Q: The target is the exodeoxyribonuclease VII small subunit from Flammeovirgaceae: MKEFMGKQKEKISYESALKELEEIQLALEQNEVPVDELSEKVKRANFLLEYCQDLLHKTEEDVNKILNREGK

The starting antibody Fv, numbered sequentially along each chain, is: VH: QVQLQESGGGLVQPRGSLKLSCAASGFDFDDQDFNWVRQAPGKGLEWVARIQIESIDYATYYADSVRDRFTISRDDSQSMLYLQMNNLKTEDTGIYYCVRRNYENGREYWGQGTTLTVSS VL: DIQLTQSPSSLAVSAGEKVTMNCKSSQNLSLGGGLNSYIAWYRQKPGQSPKLLIYWVNFRYSGVPDRFTGSGSGTDFTLTISSVQAEDLAVYYCKQHSVKSTFGGGTKLEIK

In silico complex, binder last:
Amino acid sequence: MKEFMGKQKEKISYESALKELEEIQLALEQNEVPVDELSEKVKRANFLLEYCQDLLHKTEEDVNKILNREGK
Amino acid sequence: QVQLQESGGGLVQPRGSLKLSCAASGFDFDDQDFNWVRQAPGKGLEWVARIQIESIDYATYYADSVRDRFTISRDDSQSMLYLQMNNLKTEDTGIYYCVRRNYENGREYWGQGTTLTVSS
Amino acid sequence: DIQLTQSPSSLAVSAGEKVTMNCKSSQNLSLGGGLNSYIAWYRQKPGQSPKLLIYWVNFRYSGVPDRFTGSGSGTDFTLTISSVQAEDLAVYYCKQHSVKSTFGGGTKLEIK
């Protein structure tokens, strides 16, 4: 039901999330993040990491099911 | 204000079955990762089960102690989380908490719990 | 599965004292690029449900007093209470969040 209202609910792809995460990581390592934005960048990175980890694990499970079937 | 309300606990005999419910309000249910956590009398906290959001295919995970006996599920249209518990054992006795996790901010919110007693 | 070992299992201190509790993970919880592990700390007062204090290792939840500080990385995490109050009598749990979550065994804090 809520999906028809939700352009704010767009699914973030693994690749897009990883790319954004890498950009945040690089900016943090190079001290290119303004101090007043630091907390929000850390929060965004933590979200992206968790989401990517969950997507990757689900994908690994799905691939393992296929490989186990085909390897038999 | 109560955002998570567990119900359905009670007294059940060993090998019996019971279904717990958790009614949610005050937030976007579909964006939340849900868990059941239990606490045996006088003991610590034990994670029981997790169900993820639709974009991760509602993937589910279970503690080894409950795998194949418990089933977590959600109904996003009704904002309900469930835990179907089969083949109950005395060690399943405890308070069961519904816990939501918001992916975007990492915060976790707990209900008040519902009590399950498994006894002859 | 990831195991969390909390220490000490219990301690008693006087009001106003500093307390440090430890949570050790069986596996390294750091993710690539040095970004945070998903460690949370909970306080459970007698007869109550657990309440979140700290998430993402060192972020205080809304309304949590400044005396509570989380820190750590890798396998070793700490909760520090800089000046213990009588209301801090509770059991404190660490929790890791990954595909499967796990809790530490708890640290019971008593006020002398």

Where do they meet?

A: Mainly along a target helix, from Val42 to Lys58, and at loop residues Lys9 and Lys11. All structures and outcomes here are computer predictions, not measurements.

Q: Gain, loss or no change from heavy p.Gln52Asn with light p.Val99Leu?

A: A predicted gain, making this the baseline. In CDR-H2, the shorter Asn52 keeps the hydrogen bond to target Asp54, while Leu99 in CDR-L3 still rests against target His57. Heavy Arg50 adds a salt bridge to target Glu50. Neither substitution can take sole credit.

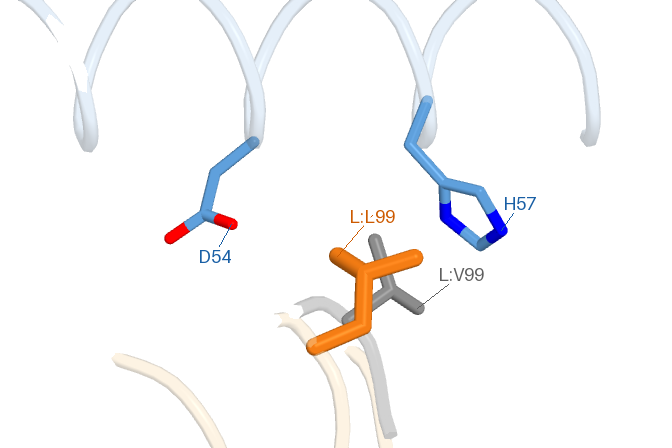
Light p.Val99Leu near target Asp54 and His57, with the old side chain gray, the new one orange and target residues blue. Each close-up shows one of several predicted models, with close polar atoms joined by dashes; a bond that most other predictions lack is treated as absent in the text.

Q: True or false: heavy p.Glu54Gln with light p.Leu35Thr would outperform the baseline.

A: False, they tie in the prediction. Heavy position 54 hardly engages the target either way. The smaller Thr35 in CDR-L1 gives up target Ala45 and Leu49, but light Asn36 picks up Leu49, perhaps compensating.

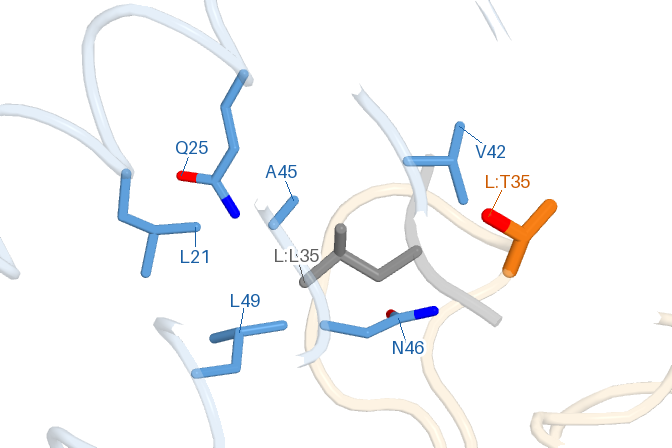
Light p.Leu35Thr near target Ala45, Asn46 and Leu49.

Q: What are heavy p.Arg101Asn and light p.Phe59His likely to do to binding?

A: Likely diminish it sharply. Arg101 in CDR-H3 pairs with target Glu50, and Phe59 in CDR-L2 covers target Ser39, Val42 and Lys43. The variant has no reliable placement, and losing either the charge or the hydrophobic cover could be responsible.

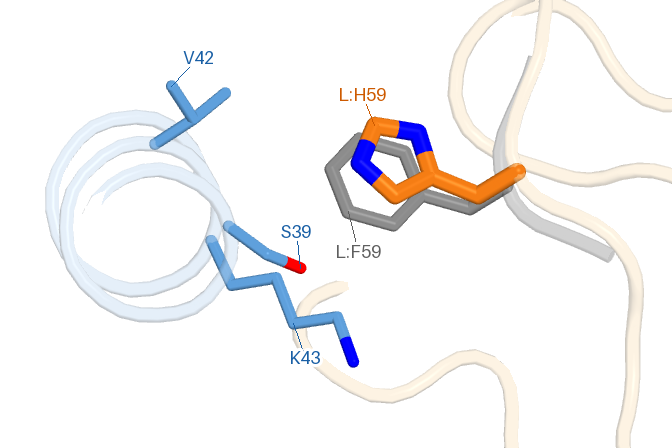
Light p.Phe59His, overlaid on the baseline pose, near target Ser39, Val42 and Lys43.

Q: Would skipping light p.Asn36Val with light p.Asn58Thr mean missing a better binder?

A: No, predicted binding is about the same. Position 36 trades a backbone hydrogen bond to target Asn46 for packing against Asn46 and Leu49, apparently an even exchange. Position 58 makes no lasting contact in either form.

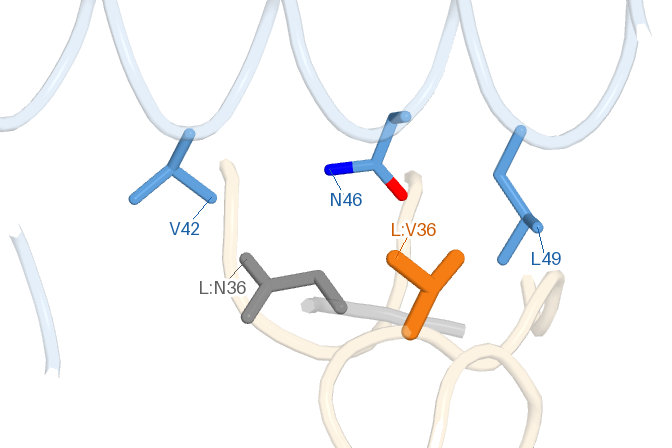
Light p.Asn36Val near target Val42, Asn46 and Leu49.

Q: Does heavy p.Asp28Asn with heavy p.Arg50Ile help or hurt?

A: It hurts, the model predicts. Uncharged Ile50 cannot replace the arginine's salt bridges to target Glu50 and Asp54, and heavy Asn52 loses its hydrogen bond too. That seems the likelier cause, since position 28 in CDR-H1 at most grazes target Lys9 here.

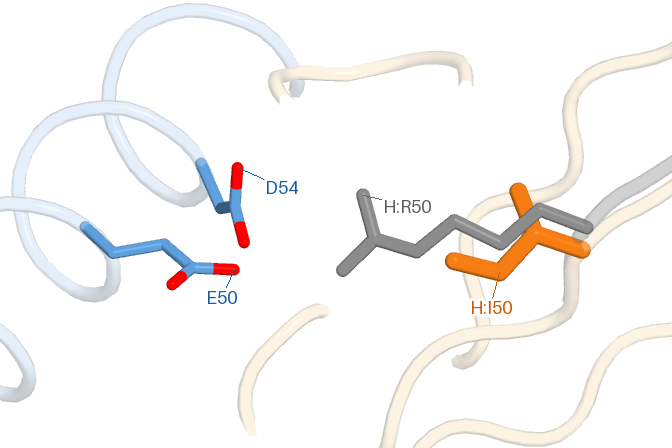
Heavy p.Arg50Ile near target Glu50 and Asp54.

Q: Gain, loss or no change from heavy p.Arg50Tyr with heavy p.Arg101His?

A: A large predicted loss. Both arginines face target Glu50, and Arg50 also reaches Asp54. Tyrosine and mostly neutral histidine offer little countercharge, which plausibly explains why no convincing complex forms.

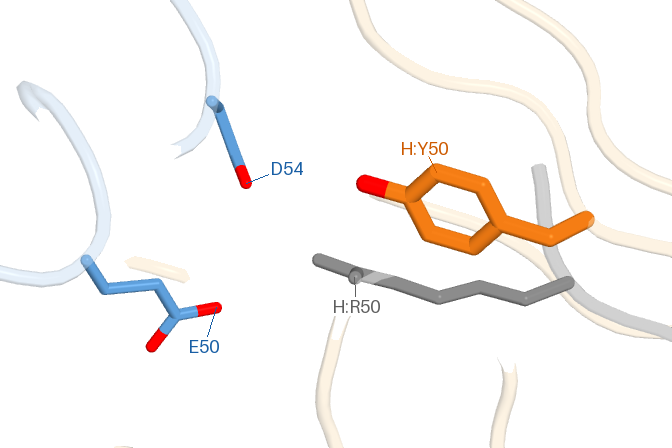
Heavy p.Arg50Tyr near target Glu50 and Asp54.

Q: True or false: heavy p.Ile56Arg with light p.Tyr55Glu would beat the baseline.

A: False, it is predicted to underperform badly. Ile56 in CDR-H2 nestles against target Tyr51, Asp54 and Leu55, while framework Tyr55 only brushes target Lys43. The variant docks differently, with Arg56 bridging target Glu50 and Asp54, and Glu55 hydrogen-bonding to target Asn46. New salt bridges need not mean a better fit.

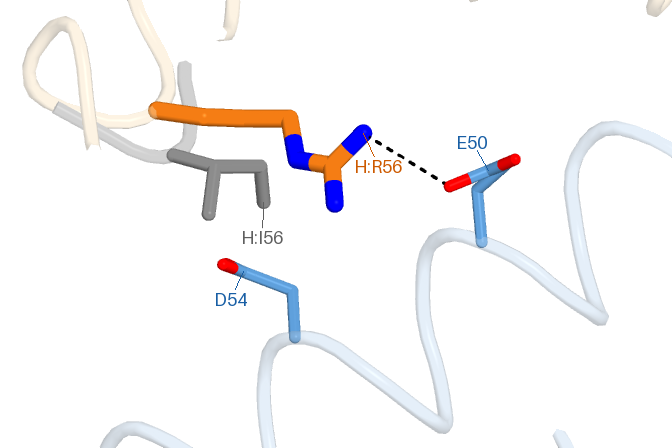
Heavy p.Ile56Arg near target Glu50 and Asp54, with the old binder overlaid on the new pose.

Q: What is light p.Asn36Lys likely to do?

A: Likely nothing. The hydrogen bond to target Asn46 survives, presumably because it involves backbone. Position 36 looks tolerant of different side chains.

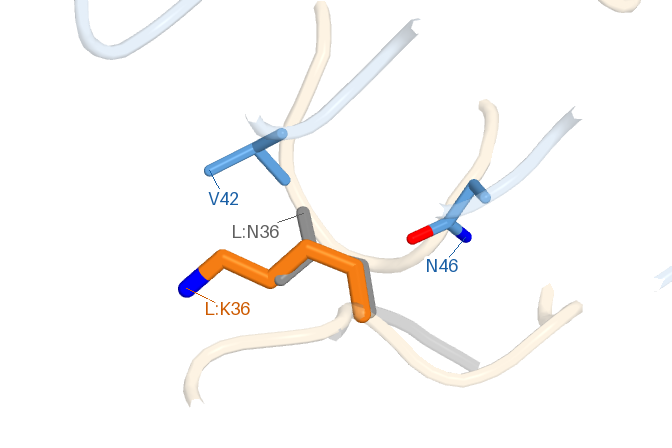
Light p.Asn36Lys near target Val42 and Asn46.

Q: Would skipping light p.Gly34Phe mean missing a better binder?

A: No, the model has it binding about equally. Glycine only skims target Val42, whereas the phenylalanine ring reaches from CDR-L1 to target Leu28 and Glu29. That extra contact is not enough to change the baseline.

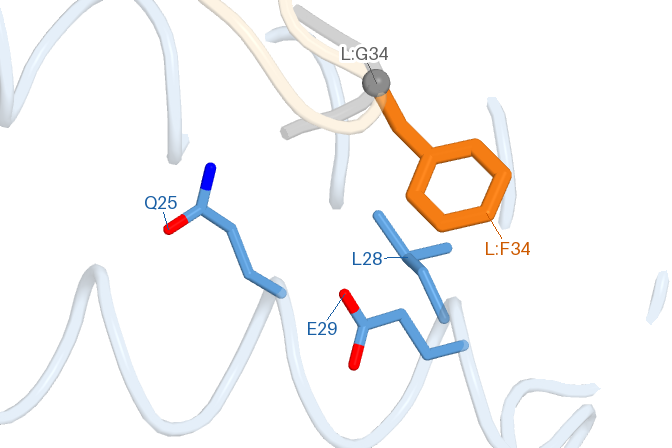
Light p.Gly34Phe near target Gln25, Leu28 and Glu29.

Q: Does heavy p.Asp28Thr with light p.Tyr38Met help or hurt?

A: It hurts predicted binding. Tyr38 in CDR-L1 hydrogen-bonds to the target backbone and lies against Asn46 and Glu50. Methionine lacks the hydroxyl and keeps only the Glu50 packing. That probably explains the decline, although replacing Asp28, which has no stable contact here, may contribute.

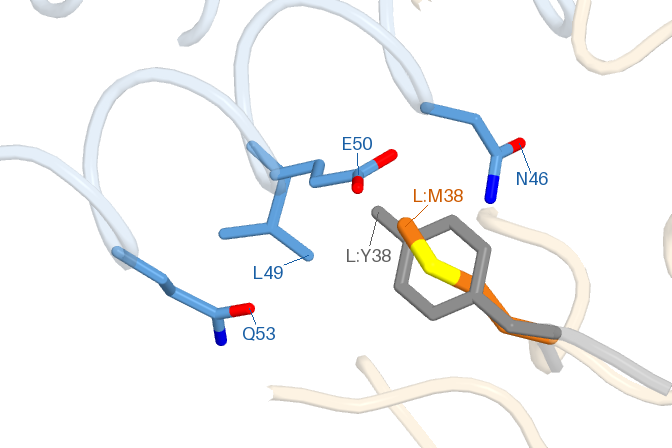
Light p.Tyr38Met near target Asn46, Leu49 and Glu50.

Q: Gain, loss or no change from heavy p.Asn52Lys with heavy p.Ile56Arg?

A: A severe predicted loss, with no dependable docking. Asn52 bonds to target Asp54, and Ile56 sits against target Tyr51 and Leu55. Two long, positive side chains beside heavy Arg50 may crowd and repel one another, despite the acidic target surface.

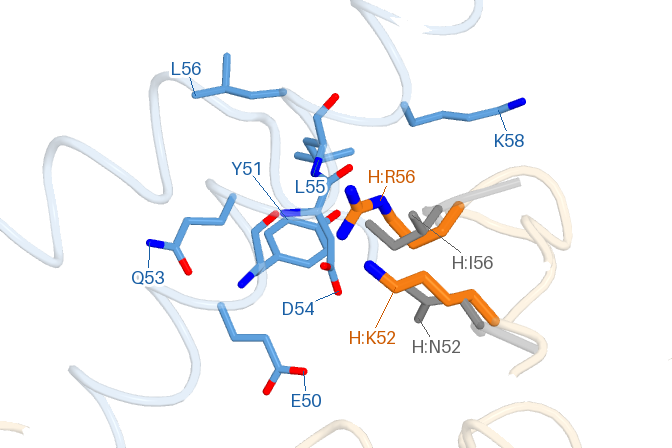
Heavy p.Asn52Lys and p.Ile56Arg, overlaid on the baseline pose, near target Tyr51, Asp54 and Leu55.

Q: True or false: heavy p.Ser55Ala with light p.Gly34Phe would outperform the baseline.

A: True in the prediction, and both carry forward. Ala55 in CDR-H2 keeps serine's contact with target Tyr51 and adds a backbone hydrogen bond to target Lys11. Phe34 again meets target Leu28 and Glu29. Since Phe34 alone ties, the alanine appears to matter, by itself or in combination.

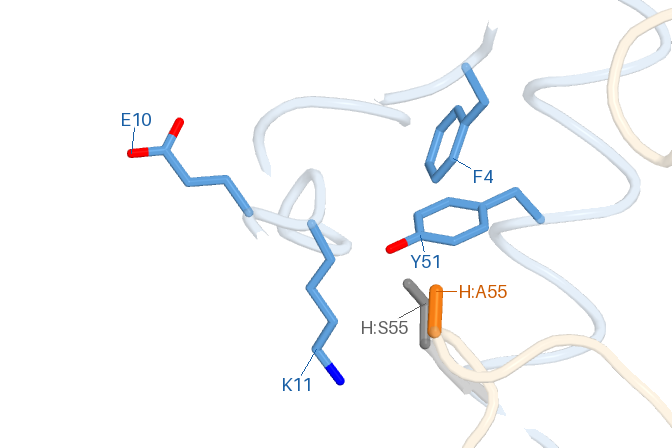
Heavy p.Ser55Ala near target Lys11 and Tyr51.

Q: What are heavy p.Asp31Ser and heavy p.Glu54Lys likely to do?

A: Likely nothing. Neither position holds the target consistently, before or after. Heavy Tyr103 loses hydrogen bonds to the target backbone, without evident cost.

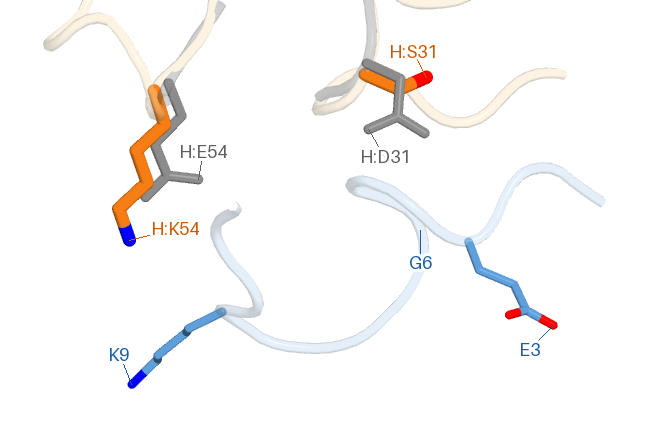
Heavy p.Asp31Ser and p.Glu54Lys near target Glu3, Gly6 and Lys9.

Q: Would skipping light p.Gly33Pro mean missing a better binder?

A: Yes, it is predicted to bind better and becomes the baseline. Both residues only graze target Gln25, so local contacts don't explain it. Proline may stiffen CDR-L1 in a useful shape. Farther off, heavy Tyr61 now touches target His57.

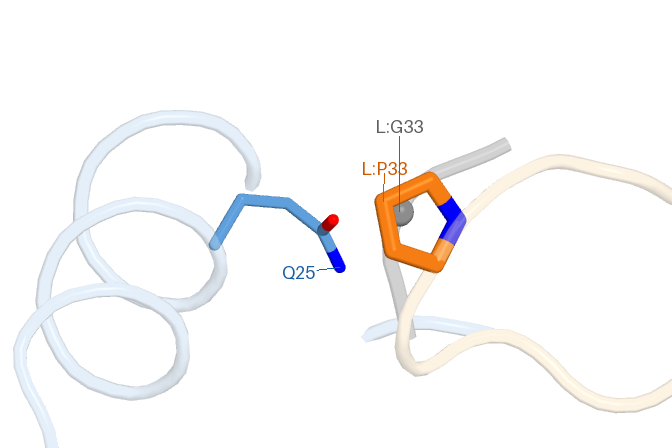
Light p.Gly33Pro near target Gln25.

Q: Does heavy p.Asp30Glu with light p.Val57Asn help or hurt?

A: Neither, by prediction. The longer Glu30 in CDR-H1 makes fuller contact with target Lys9, while light position 57 stays out of the interface.

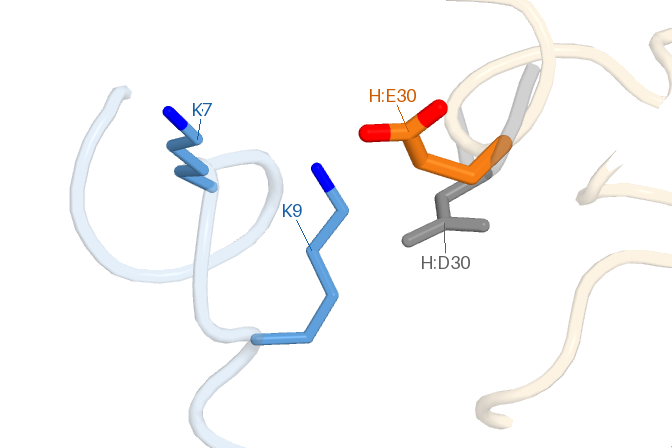
Heavy p.Asp30Glu near target Lys7 and Lys9.

Q: Gain, loss or no change from heavy p.Phe29Trp?

A: No predicted change. Neither ring engages the target. Nearby heavy Asp31 loses a salt bridge to target Lys9, suggesting that this link is dispensable.

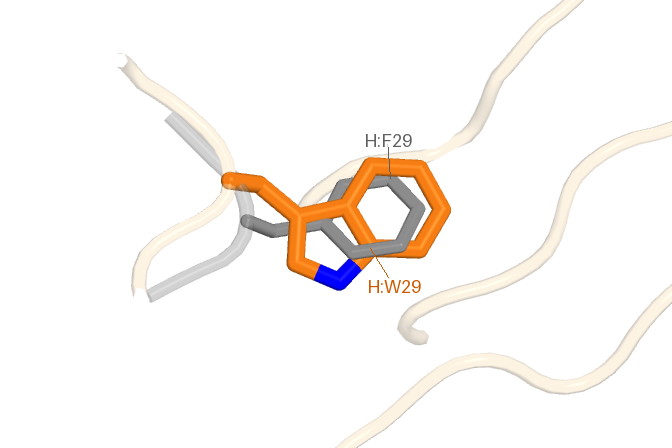
Heavy p.Phe29Trp, with no target residue close enough to draw.

Q: Which design is best overall?

A: The one carrying heavy p.Gln52Asn and p.Ser55Ala with light p.Gly33Pro, p.Gly34Phe and p.Val99Leu. Its modelled interface is confident, and it is predicted to bind far better than the start.

Its sequence is: VH: QVQLQESGGGLVQPRGSLKLSCAASGFDFDDQDFNWVRQAPGKGLEWVARINIEAIDYATYYADSVRDRFTISRDDSQSMLYLQMNNLKTEDTGIYYCVRRNYENGREYWGQGTTLTVSS VL: DIQLTQSPSSLAVSAGEKVTMNCKSSQNLSLGPFLNSYIAWYRQKPGQSPKLLIYWVNFRYSGVPDRFTGSGSGTDFTLTISSVQAEDLAVYYCKQHSLKSTFGGGTKLEIK

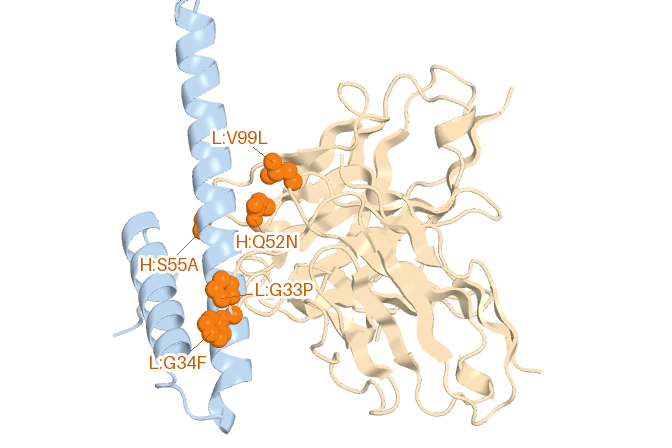
The final complex, with the target pale blue, the binder pale orange and side chains that differ from the start as orange spheres.

Q: What does this target want from a binder?

A: The predictions favor arginines at heavy 50 and 101 facing target Glu50 and Asp54, with a short hydrogen-bonding side chain at heavy 52. Around them belong hydrophobic and aromatic groups: heavy Ile56 and Tyr103 by target Tyr51, light Trp56 and Phe59 by target Lys43, light Leu99 by target His57, and light Tyr38, whose hydroxyl can reach the target backbone. They also favor proline at light 33, and alanine at heavy 55 alongside light Phe34.

Avoid removing those arginines or Tyr38, or crowding positive charge into heavy 52 and 56, though these warnings all rest on paired substitutions. Extra contact at the edges, by itself, brings little predicted benefit.